The target is a YolD-like protein from Enterococcus: MTKNEKPKKNLIKLFSNSSYRFISDFLNDSAEKRAQEQANENIFLKLKMAALQNSLVVIQVQDEKDEEKFQTISGWLPKVVTNDSIVIRTQENQLVMLTIDRIKKVTTLSPSGDQESISR

The starting binder is an antibody Fv: VH: QVQLVQSGAEVKKPGASVKVSCKAFGYIFPTDSIHWVRQAPGQGLEWVGWILWGNGKTNYAQKFQGRVTMTRDTSISTAYMELSRLRSDDTAVYYCAREDSHLYVSDIWGQGTMVTVSS VL: DIQMTQSPSSVSASVGDRVTIACRASESIIYMLNWYQQRPGKAPQLLIYAADRLDSGVPSRFSGSGSGTDFTLTINSLQPEDFATYYCQQGLGYPLTFGGGTKLEIK

In silico complex, binder last:
């Protein structure tokens, strides 16, 4: 059983006593992490394009208190968009910060009315 | 290019009001805001509030709430800040600044207006 | 309110030196950190926005770095016109707040 990063471990069972469960969990976690990273990248690129086009974004995130509900946040993005967190300026001129990994759906609406969506 | 030009220096007595103007040369988008920031002599910068250019909505720092009024007249491209019930510690240079609605930063500043409050 | 702590409050340096200025936010502001330069008797001028993006026309000897709570402004190879006061400012939460400033003086 291998784990951890900050503390050091004794080299006791260093490479031999892995249970098949640890190996299976590790492999599933790696595939899940890659899928999550791809979804985040797709959302990031969508948001980056919306920022460059000055498109209205409508973003759905899972409610932190009730996982059966979604919150909808709409507004505009600054020209600079990073790949882990975003800032949305609402129609009320309030700033809302979100991490990209919480975003479930992005809908963009250009000033001309063109609408596009992306979901995870 | 936008340029902001402010009204001239003012000397006021405690209890009076002052109204500083900030005229924009160049286009200000309706989604841009005009911020007001002050600097007491030898001190740092203090945010007073903003006014949204398109609809005139305002947001004031709590310490100025009830004493400050920000307005704008888009027909002459001018923003105003009025500060009432002046005290000696309101003595400062008052700056207006345009916040770019795409960059989310105050990138263009007026030259400042010195307001001196003394008896 | 988000407090911005800037250090040092002053620094003496010579033309050609490398100077770093630190700015810390009391809570995460992600990348919403701006740097301003203020020459004596003048209005502040934007140098850097979004932590590391140079404003148009700002010399490449200026650079910004950091995210979250810890940020740095670096000036490589100081020039005579760089002697001024520098302010960091967070643009995420209202009221917008500034660091206390760093006065850069000629040694």
């Amino acid at each position: 059983m291998t784990k951890n990063e900050k503390p050091k471990k004794n080299l006791i069972k260093l490479f031999s006593n892995s249970s098949y469960r640890f190996i299976s969990d590790f492999l599933n976690d790696s595939a899940e992490k890659r899928a999550q990273e791809q979804a985040n990248e797709n959302i990031f690129l969508k948001l980056k394009m919306a920022a460059l086009q000055n498109s209205l974004v409508v973003i759905q995130v899972q409610d932190e208190k009730d996982e059966e509900k979604f919150q909808t946040i709409s507004g505009w993005l600054p020209k600079v968009v990073t790949n882990d967190s975003i800032v949305i300026r609402t129609q009320e001129n309030q700033l809302v910060m979100l991490t990209i990994d919480r975003i479930k759906k992005v809908t963009t609406l250009s000033p001309s009315g063109d609408q596009e969506s992306i979901s995870r | 290019q936008v340029q902001l030009v402010q009204s001239g220096a003012e000397v006021k007595k405690p209890g009076a009001s002052v109204k500083v103007s900030c005229k924009a040369f160049g286009y200000i988008f309706p989604t841009d805001s005009i911020h007001w920031v002050r600097q007491a002599p030898g001190q740092g910068l203090e945010w007073v509030g903003w006014i949204l250019w398109g609809n005139g909505k305002t947001n004031y720092a709590q310490k100025f709430q009830g004493r400050v009024t920000m307005t704008r007249d888009t027909s002459i491209s001018t923003a105003y800040m009025e500060l009432s019930r002046l005290r000696s510690d309101d003595t400062a240079v008052y700056y207006c600044a345009r916040e770019d609605s795409h960059l989310y930063v105050s990138d263009i500043w007026g030259q400042g207006t010195m307001v001196t409050v003394s008896s | 309110d988000i407090q911005m702590t800037q250090s040092p409050s002053s620094v003496s340096a010579s033309v050609g030196d490398r100077v770093t200025i630190a700015c810390r936010a009391s809570e995460s502001i992600i990348y919403m950190l701006n740097w301003y330069q203020q020459r004596p008797g003048k209005a502040p001028q934007l140098l850097i926005y979004a932590a590391d993006r140079l404003d148009s026309g700002v010399p490449s000897r200026f650079s910004g770095s950091g995210s979250g709570t810890d940020f740095t402004l670096t000036i490589n190879s100081l020039q005579p016109e760089d002697f001024a006061t520098y302010y960091c400012q967070q643009g995420l939460g209202y009221p917008l707040t500034f660091g206390g400033g760093t006065k850069l003086e000629i040694k």

Residues are numbered sequentially along each chain. The prefixes H: and L: mark the binder's heavy and light chains, and target residues have no prefix. All structures and binding outcomes here are computed rather than measured.

The site lies across several strands of the target and their adjoining loops. It offers nonpolar side chains, including Leu77, Pro78, Val80, Val87, Leu95 and Met97, alongside exposed backbone and the charged Arg89. CDR-H3 lies against the stretch from Trp76 to Lys79 and forms a salt bridge from H:Glu99 to Arg89. CDR-H2 meets Glu92 and Asn93, while the light chain covers Val80, Thr82 and the strand surface around Val87. Each mutant is made from and compared with the reference, the best design so far, which at first is the starting binder.

The L:A50F mutant is predicted to be less able to bind the target. In the reference, the methyl group of L:Ala50 in CDR-L2 rests against Val80. Phenylalanine is also nonpolar but much larger, and there may be no room for its ring. The mutant cannot be placed reliably on the target, so crowding remains an inference.

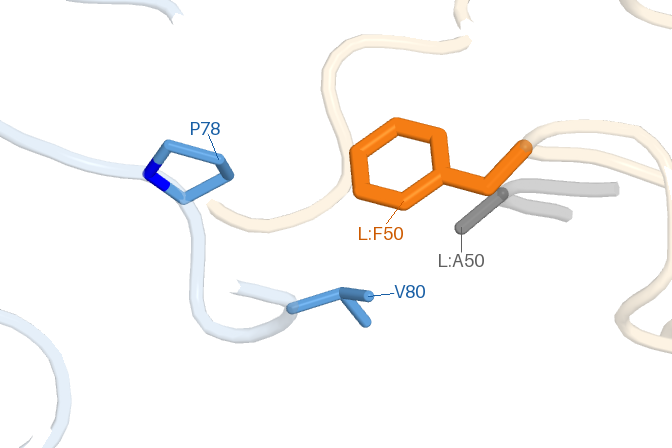
L:A50F beside target Pro78 and Val80, with the old side chain in gray, the new one in orange and target residues in blue. In every panel, a dashed line is a polar contact in that particular model; the discussion ignores those that don't recur across predictions.

With H:L103I, the binder's predicted hold on the target loosens. H:Leu103 in CDR-H3 lies against Lys79, whose methylene chain can serve as a nonpolar surface. Isoleucine has the same volume but branches next to the backbone, which might disturb the loop where neighboring H:His102 makes a main-chain hydrogen bond with Lys79. No dependable model of the mutant complex is available to confirm this.

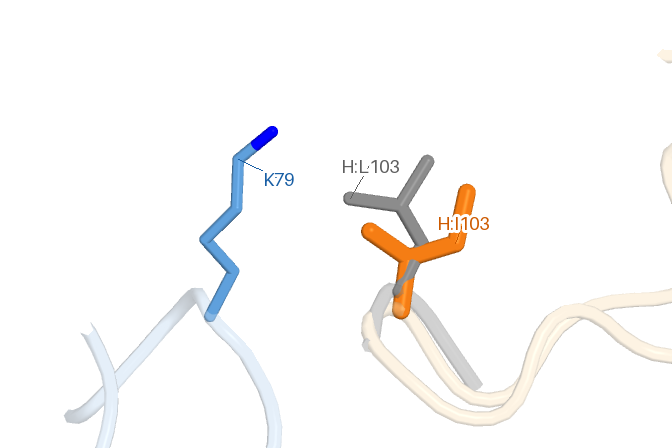
H:L103I shown with target Lys79.

If the binder undergoes L:Y31A, its complex with the target is expected to form less readily. L:Tyr31 in CDR-L1 hydrogen-bonds to the backbone of Val80 and presses against Val80 and Thr82. The mutant's binding geometry is uncertain, but alanine has neither the hydroxyl nor the ring, and probably leaves this target loop poorly held.

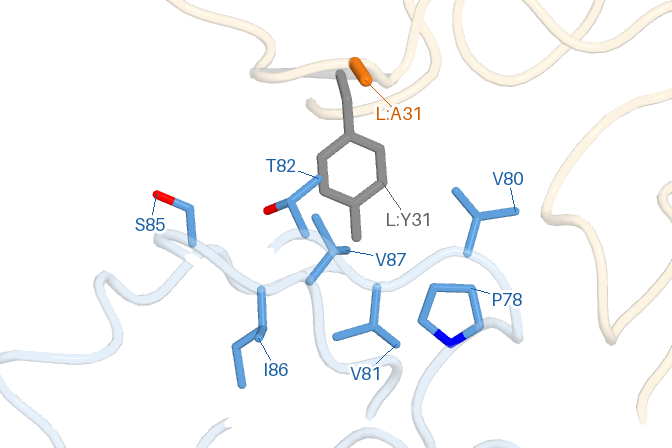
L:Y31A among target Pro78, Val80, Val81, Thr82, Ser85, Ile86 and Val87.

The H:Y104N substitution is computed to leave the binder less able to engage the target. H:Tyr104 in CDR-H3 sits among Leu77, Pro78, Arg89 and Leu95 and forms a hydrogen bond to the backbone of Trp76. Asparagine can make hydrogen bonds too, but seems too short and polar to stand in for the ring. Its own contacts are unknown, because the mutant has no well-defined placement.

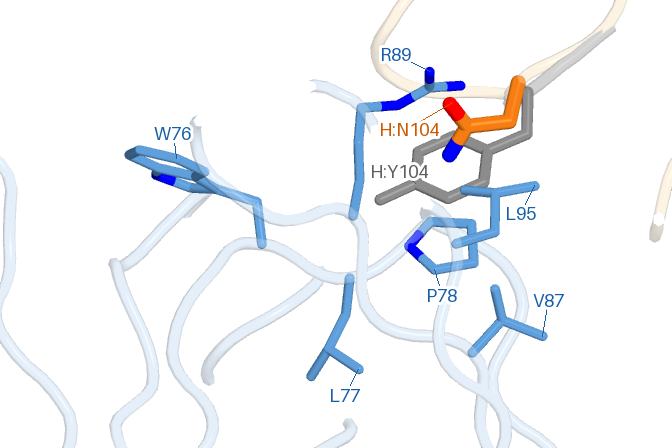
H:Y104N, laid onto the pose of the reference, with target Trp76, Leu77, Pro78, Val87, Arg89 and Leu95.

With H:L52Q, the modelled grip on the target weakens. H:Leu52 in CDR-H2 leans on Asn93, as does H:Trp50. A glutamine could in principle pair with the asparagine amide, but no trustworthy pose emerges to support that. One reading is that Asn93 is better served by a compact nonpolar surface than by a flexible group that must shed water to make contact.

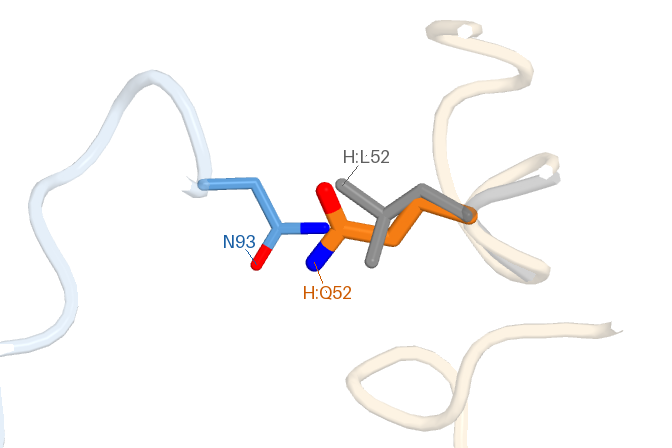
H:L52Q next to target Asn93.

If the binder acquires H:T31R, the complex is predicted to form far more readily. H:Thr31 in CDR-H1 has no persistent contact with the target, whereas arginine hydrogen-bonds to Asn54 and lies against Trp76. Its length probably bridges a gap that threonine cannot span, and its guanidinium group is suited both to donating hydrogen bonds and to sitting beside an aromatic ring. This mutant becomes the reference.

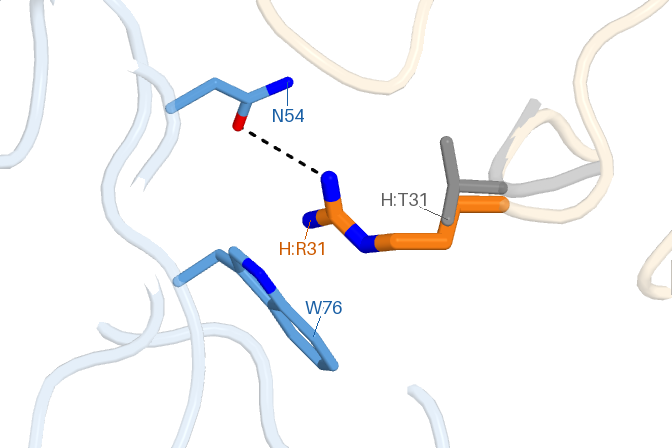
H:T31R with target Asn54 and Trp76.

The H:Y104F substitution is expected to leave this binder better able to bind the target. Removing the hydroxyl gives up the hydrogen bond to the Trp76 backbone, but the ring keeps Leu77, Pro78, Arg89 and Leu95 and now reaches Val87 as well. The bond may not have repaid the cost of burying a polar group, or it may have held the ring away from its best fit. The substitution joins H:T31R in the reference.

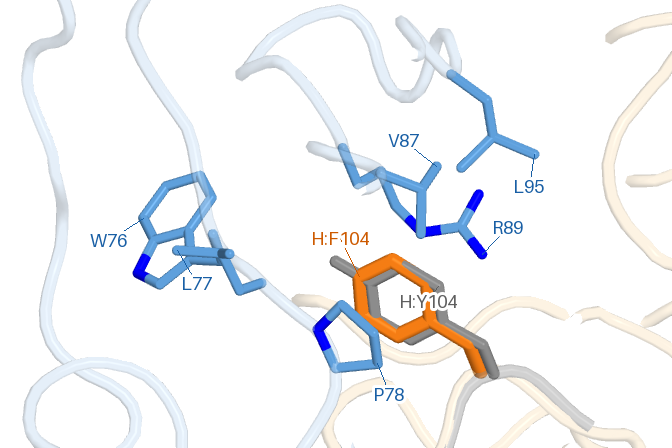
H:Y104F surrounded by target Trp76, Leu77, Pro78, Val87, Arg89 and Leu95.

With H:F104I, the computed hold on the target loosens greatly. Isoleucine still meets Pro78, Arg89 and Leu95, but loses Leu77 and Val87, and elsewhere H:Lys57 comes away from Glu92. Hydrophobicity alone appears insufficient here, since a short, branched side chain cannot spread across the pocket as a flat ring does.

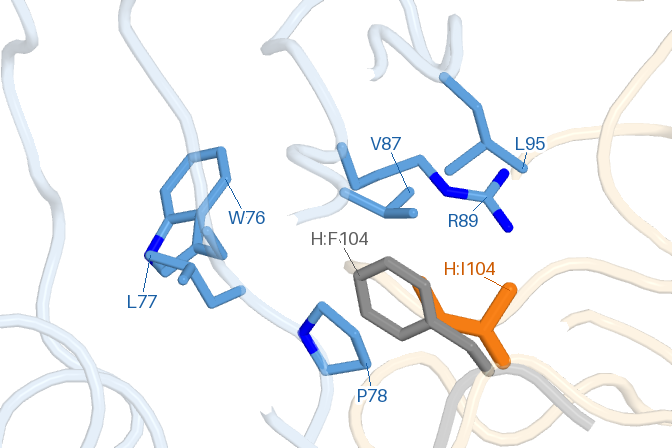
H:F104I with target Trp76, Leu77, Pro78, Val87, Arg89 and Leu95.

If L:I30Y is introduced, the complex is expected to assemble less readily. In the current reference, L:Ile30 in CDR-L1 touches Ser85 and Met97 on the target's strands. Tyrosine retains only Met97, and L:Leu92 in CDR-L3 loses its contact with Val87. The larger ring may fit this surface poorly and shift the neighboring light-chain loop.

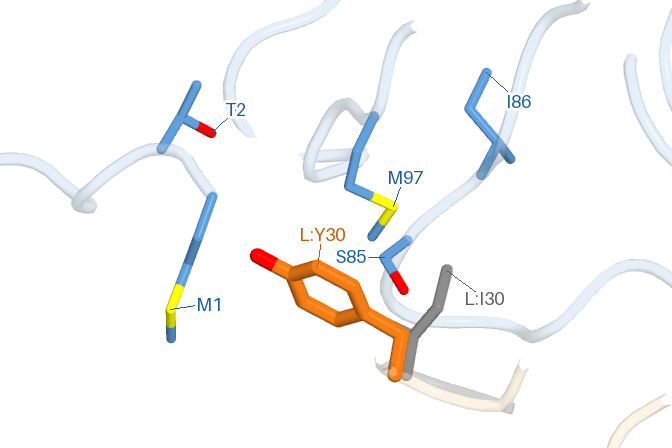
L:I30Y near target Met1, Thr2, Ser85, Ile86 and Met97.

The L:R53D mutant is predicted to be about as able to bind the target as the reference. L:Arg53 in CDR-L2 rests on Val80, which the shorter aspartate only grazes. That both reversed charge and reduced contact are tolerated suggests a peripheral position, consistent with the absence of a salt bridge from the arginine to the target. The reference keeps L:Arg53.

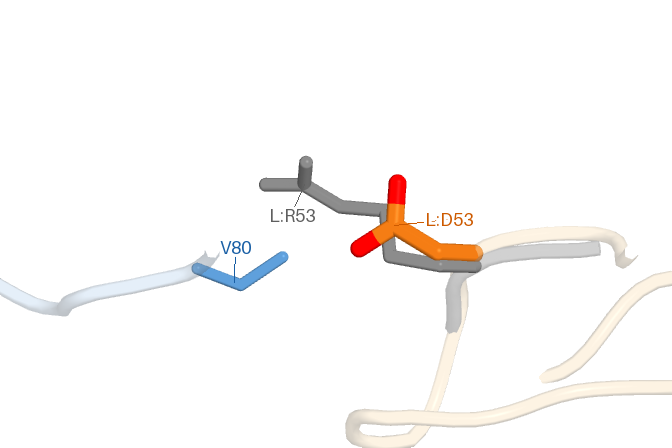
L:R53D beside target Val80.

With H:F104M, the binder's modelled hold slackens. Methionine preserves the contacts with Leu77, Pro78 and Arg89 but gives up Val87 and Leu95. Its flexible chain may adapt to the pocket better than isoleucine does, which would account for the smaller penalty, yet neither covers the surface that phenylalanine reaches.

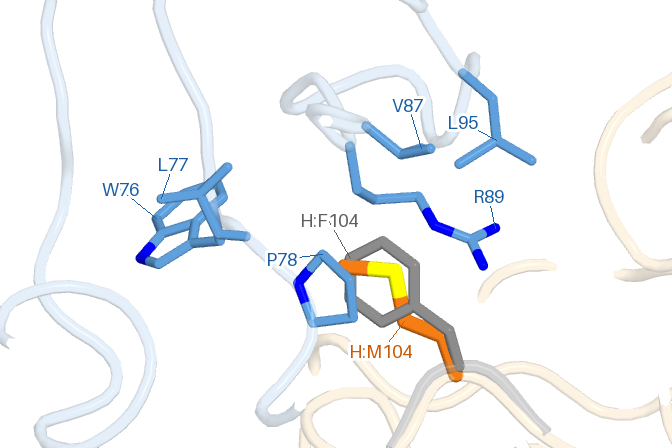
H:F104M among target Trp76, Leu77, Pro78, Val87, Arg89 and Leu95.

If the binder undergoes H:R31E, the complex is computed to form far less readily. Glutamate makes no lasting contact, so the arginine's interactions with Asn54 and Trp76 disappear. H:His102 picks up a hydrogen bond to Asn54 but loses its bond to the Ala51 backbone, and L:Tyr94 loses its bond to Arg89. A shorter, acidic side chain apparently cannot serve this patch, and the disturbance extends to other loops.

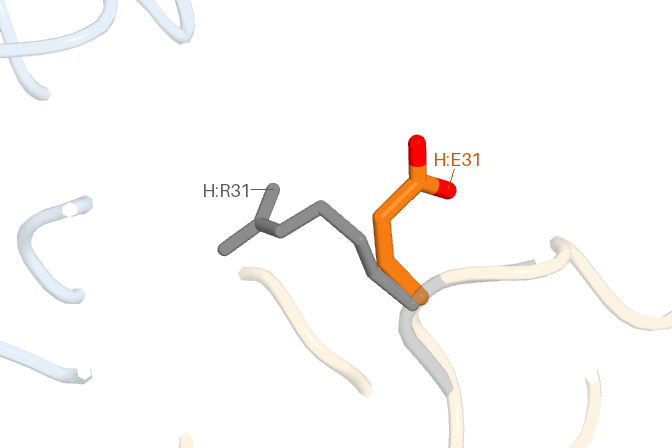
H:R31E, with the reference binder laid onto the mutant's pose and no target residue near enough to be drawn.

The L:I30Q substitution is predicted to make the binder less able to bind. Glutamine stays against Met97 and replaces the isoleucine's packing on Ser85 with a hydrogen bond. Such a bond competes with water and may be worth less than the snug nonpolar contact it displaces. Taken with the tyrosine mutant, this points to a preference for a compact aliphatic residue.

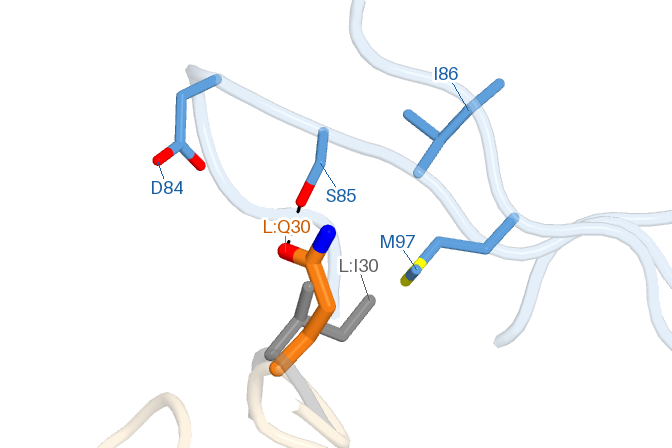
L:I30Q with target Asp84, Ser85, Ile86 and Met97.

With L:R53K, the expected hold on the target is essentially unchanged. Lysine lies on Val80 as arginine does, conserving both the charge and a long aliphatic stem. Since aspartate is tolerated too, neither feature seems to matter much here. The substitution is not carried forward.

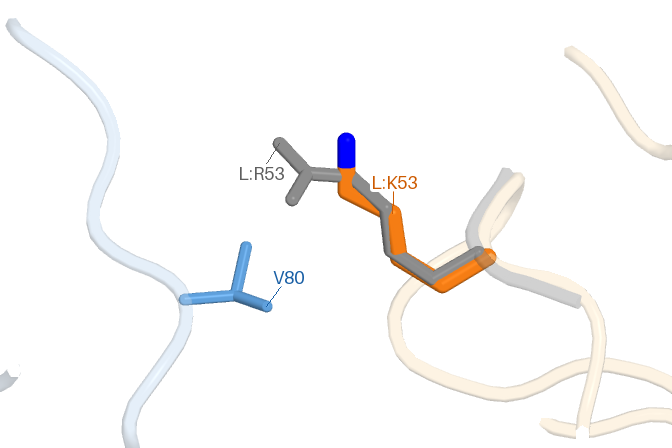
L:R53K next to target Val80.

If the binder takes on H:R31F, the complex is predicted to form less readily. Phenylalanine keeps the contact with Trp76 but cannot hydrogen-bond to Asn54. The contact of H:Lys57 with Glu92 and the bond from L:Tyr94 to Arg89 are also lost. Packing against the tryptophan thus seems to supply only part of what arginine offers.

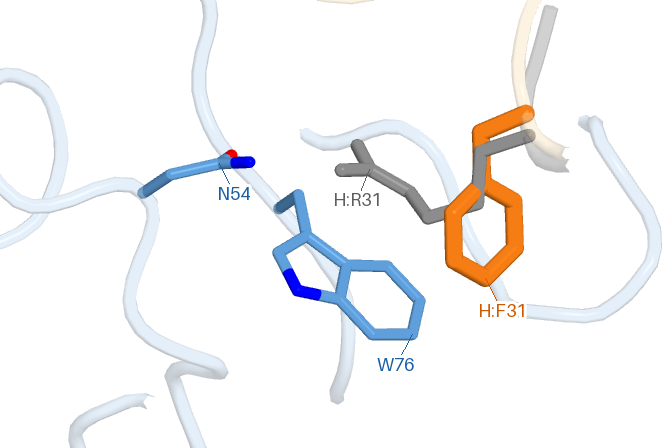
H:R31F beside target Asn54 and Trp76.

The H:R31D mutant is modelled as far less able to bind the target. Aspartate loses Asn54 and Trp76 and merely brushes Arg89. That target arginine gains a hydrogen bond to the backbone of H:Ser101, but loses its salt bridge with H:Glu99 and its bond with L:Tyr94, while H:Lys57 parts from Glu92. As with glutamate, the large penalty probably reflects both the missing local contacts and a rearrangement around Arg89.

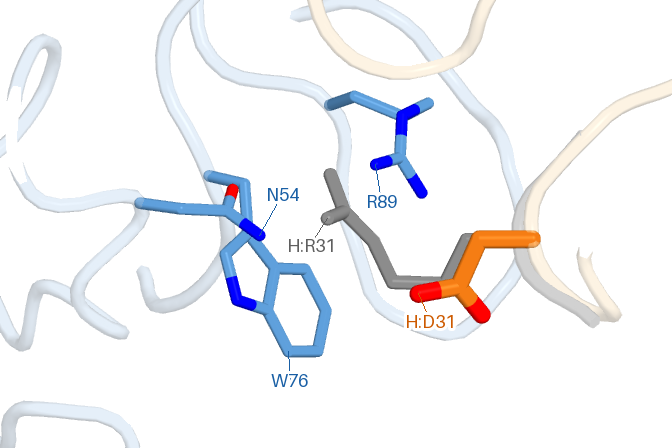
H:R31D with target Asn54, Trp76 and Arg89.

With H:L52V, the predicted hold stays about the same. Valine touches Asn93 as leucine does, and H:Lys57 gains a hydrogen bond to the Glu92 backbone without evident net benefit. Set beside the glutamine mutant, which was made in the starting binder, this suggests that nonpolar character matters more than exact size. H:Leu52 is retained.

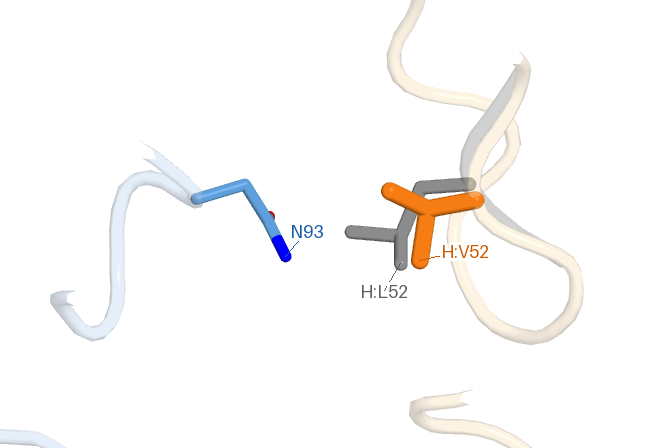
H:L52V shown with target Asn93.

The best design overall is H:T31R/H:Y104F, predicted to bind far better than the starting binder: VH: QVQLVQSGAEVKKPGASVKVSCKAFGYIFPRDSIHWVRQAPGQGLEWVGWILWGNGKTNYAQKFQGRVTMTRDTSISTAYMELSRLRSDDTAVYYCAREDSHLFVSDIWGQGTMVTVSS VL: DIQMTQSPSSVSASVGDRVTIACRASESIIYMLNWYQQRPGKAPQLLIYAADRLDSGVPSRFSGSGSGTDFTLTINSLQPEDFATYYCQQGLGYPLTFGGGTKLEIK

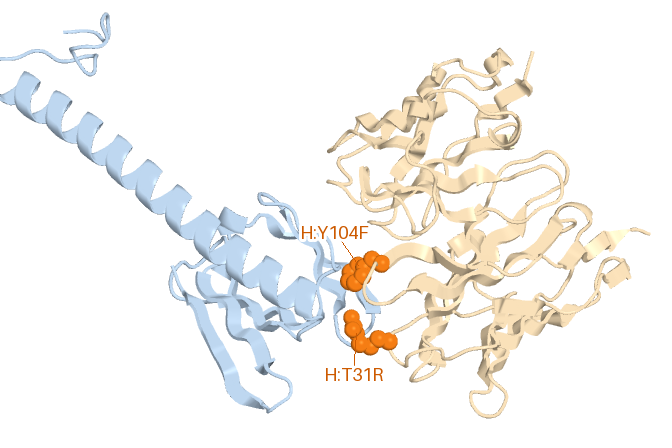
The whole final complex, with the target in pale blue, the binder in pale orange and the side chains changed by H:T31R/H:Y104F as orange spheres.

For this target, the predictions favor an aromatic ring without a hydroxyl at H:104, where phenylalanine spans Leu77, Pro78, Val87, Arg89 and Leu95. At H:31 they favor arginine, long enough to lie against Trp76 while hydrogen-bonding to Asn54. Supporting these are L:Tyr31 on the Val80 loop, a compact aliphatic residue at L:30, a small one at L:50, leucine at H:103, and leucine or valine at H:52. The modelled interface also holds Arg89 through H:Glu99 and L:Tyr94, and the target backbone through H:His102, although no substitution tests these residues directly. L:53 accepts either charge.

The predictions disfavor acidic residues at H:31 and isoleucine at H:104 most strongly. They also weigh against other replacements that remove the ring at H:104 or L:31, against bulky rings at L:30 and L:50, and against trading nonpolar packing for a glutamine at L:30 or H:52. Across this site, they reward side chains that reach and fit the surface more consistently than they reward an extra hydrogen bond.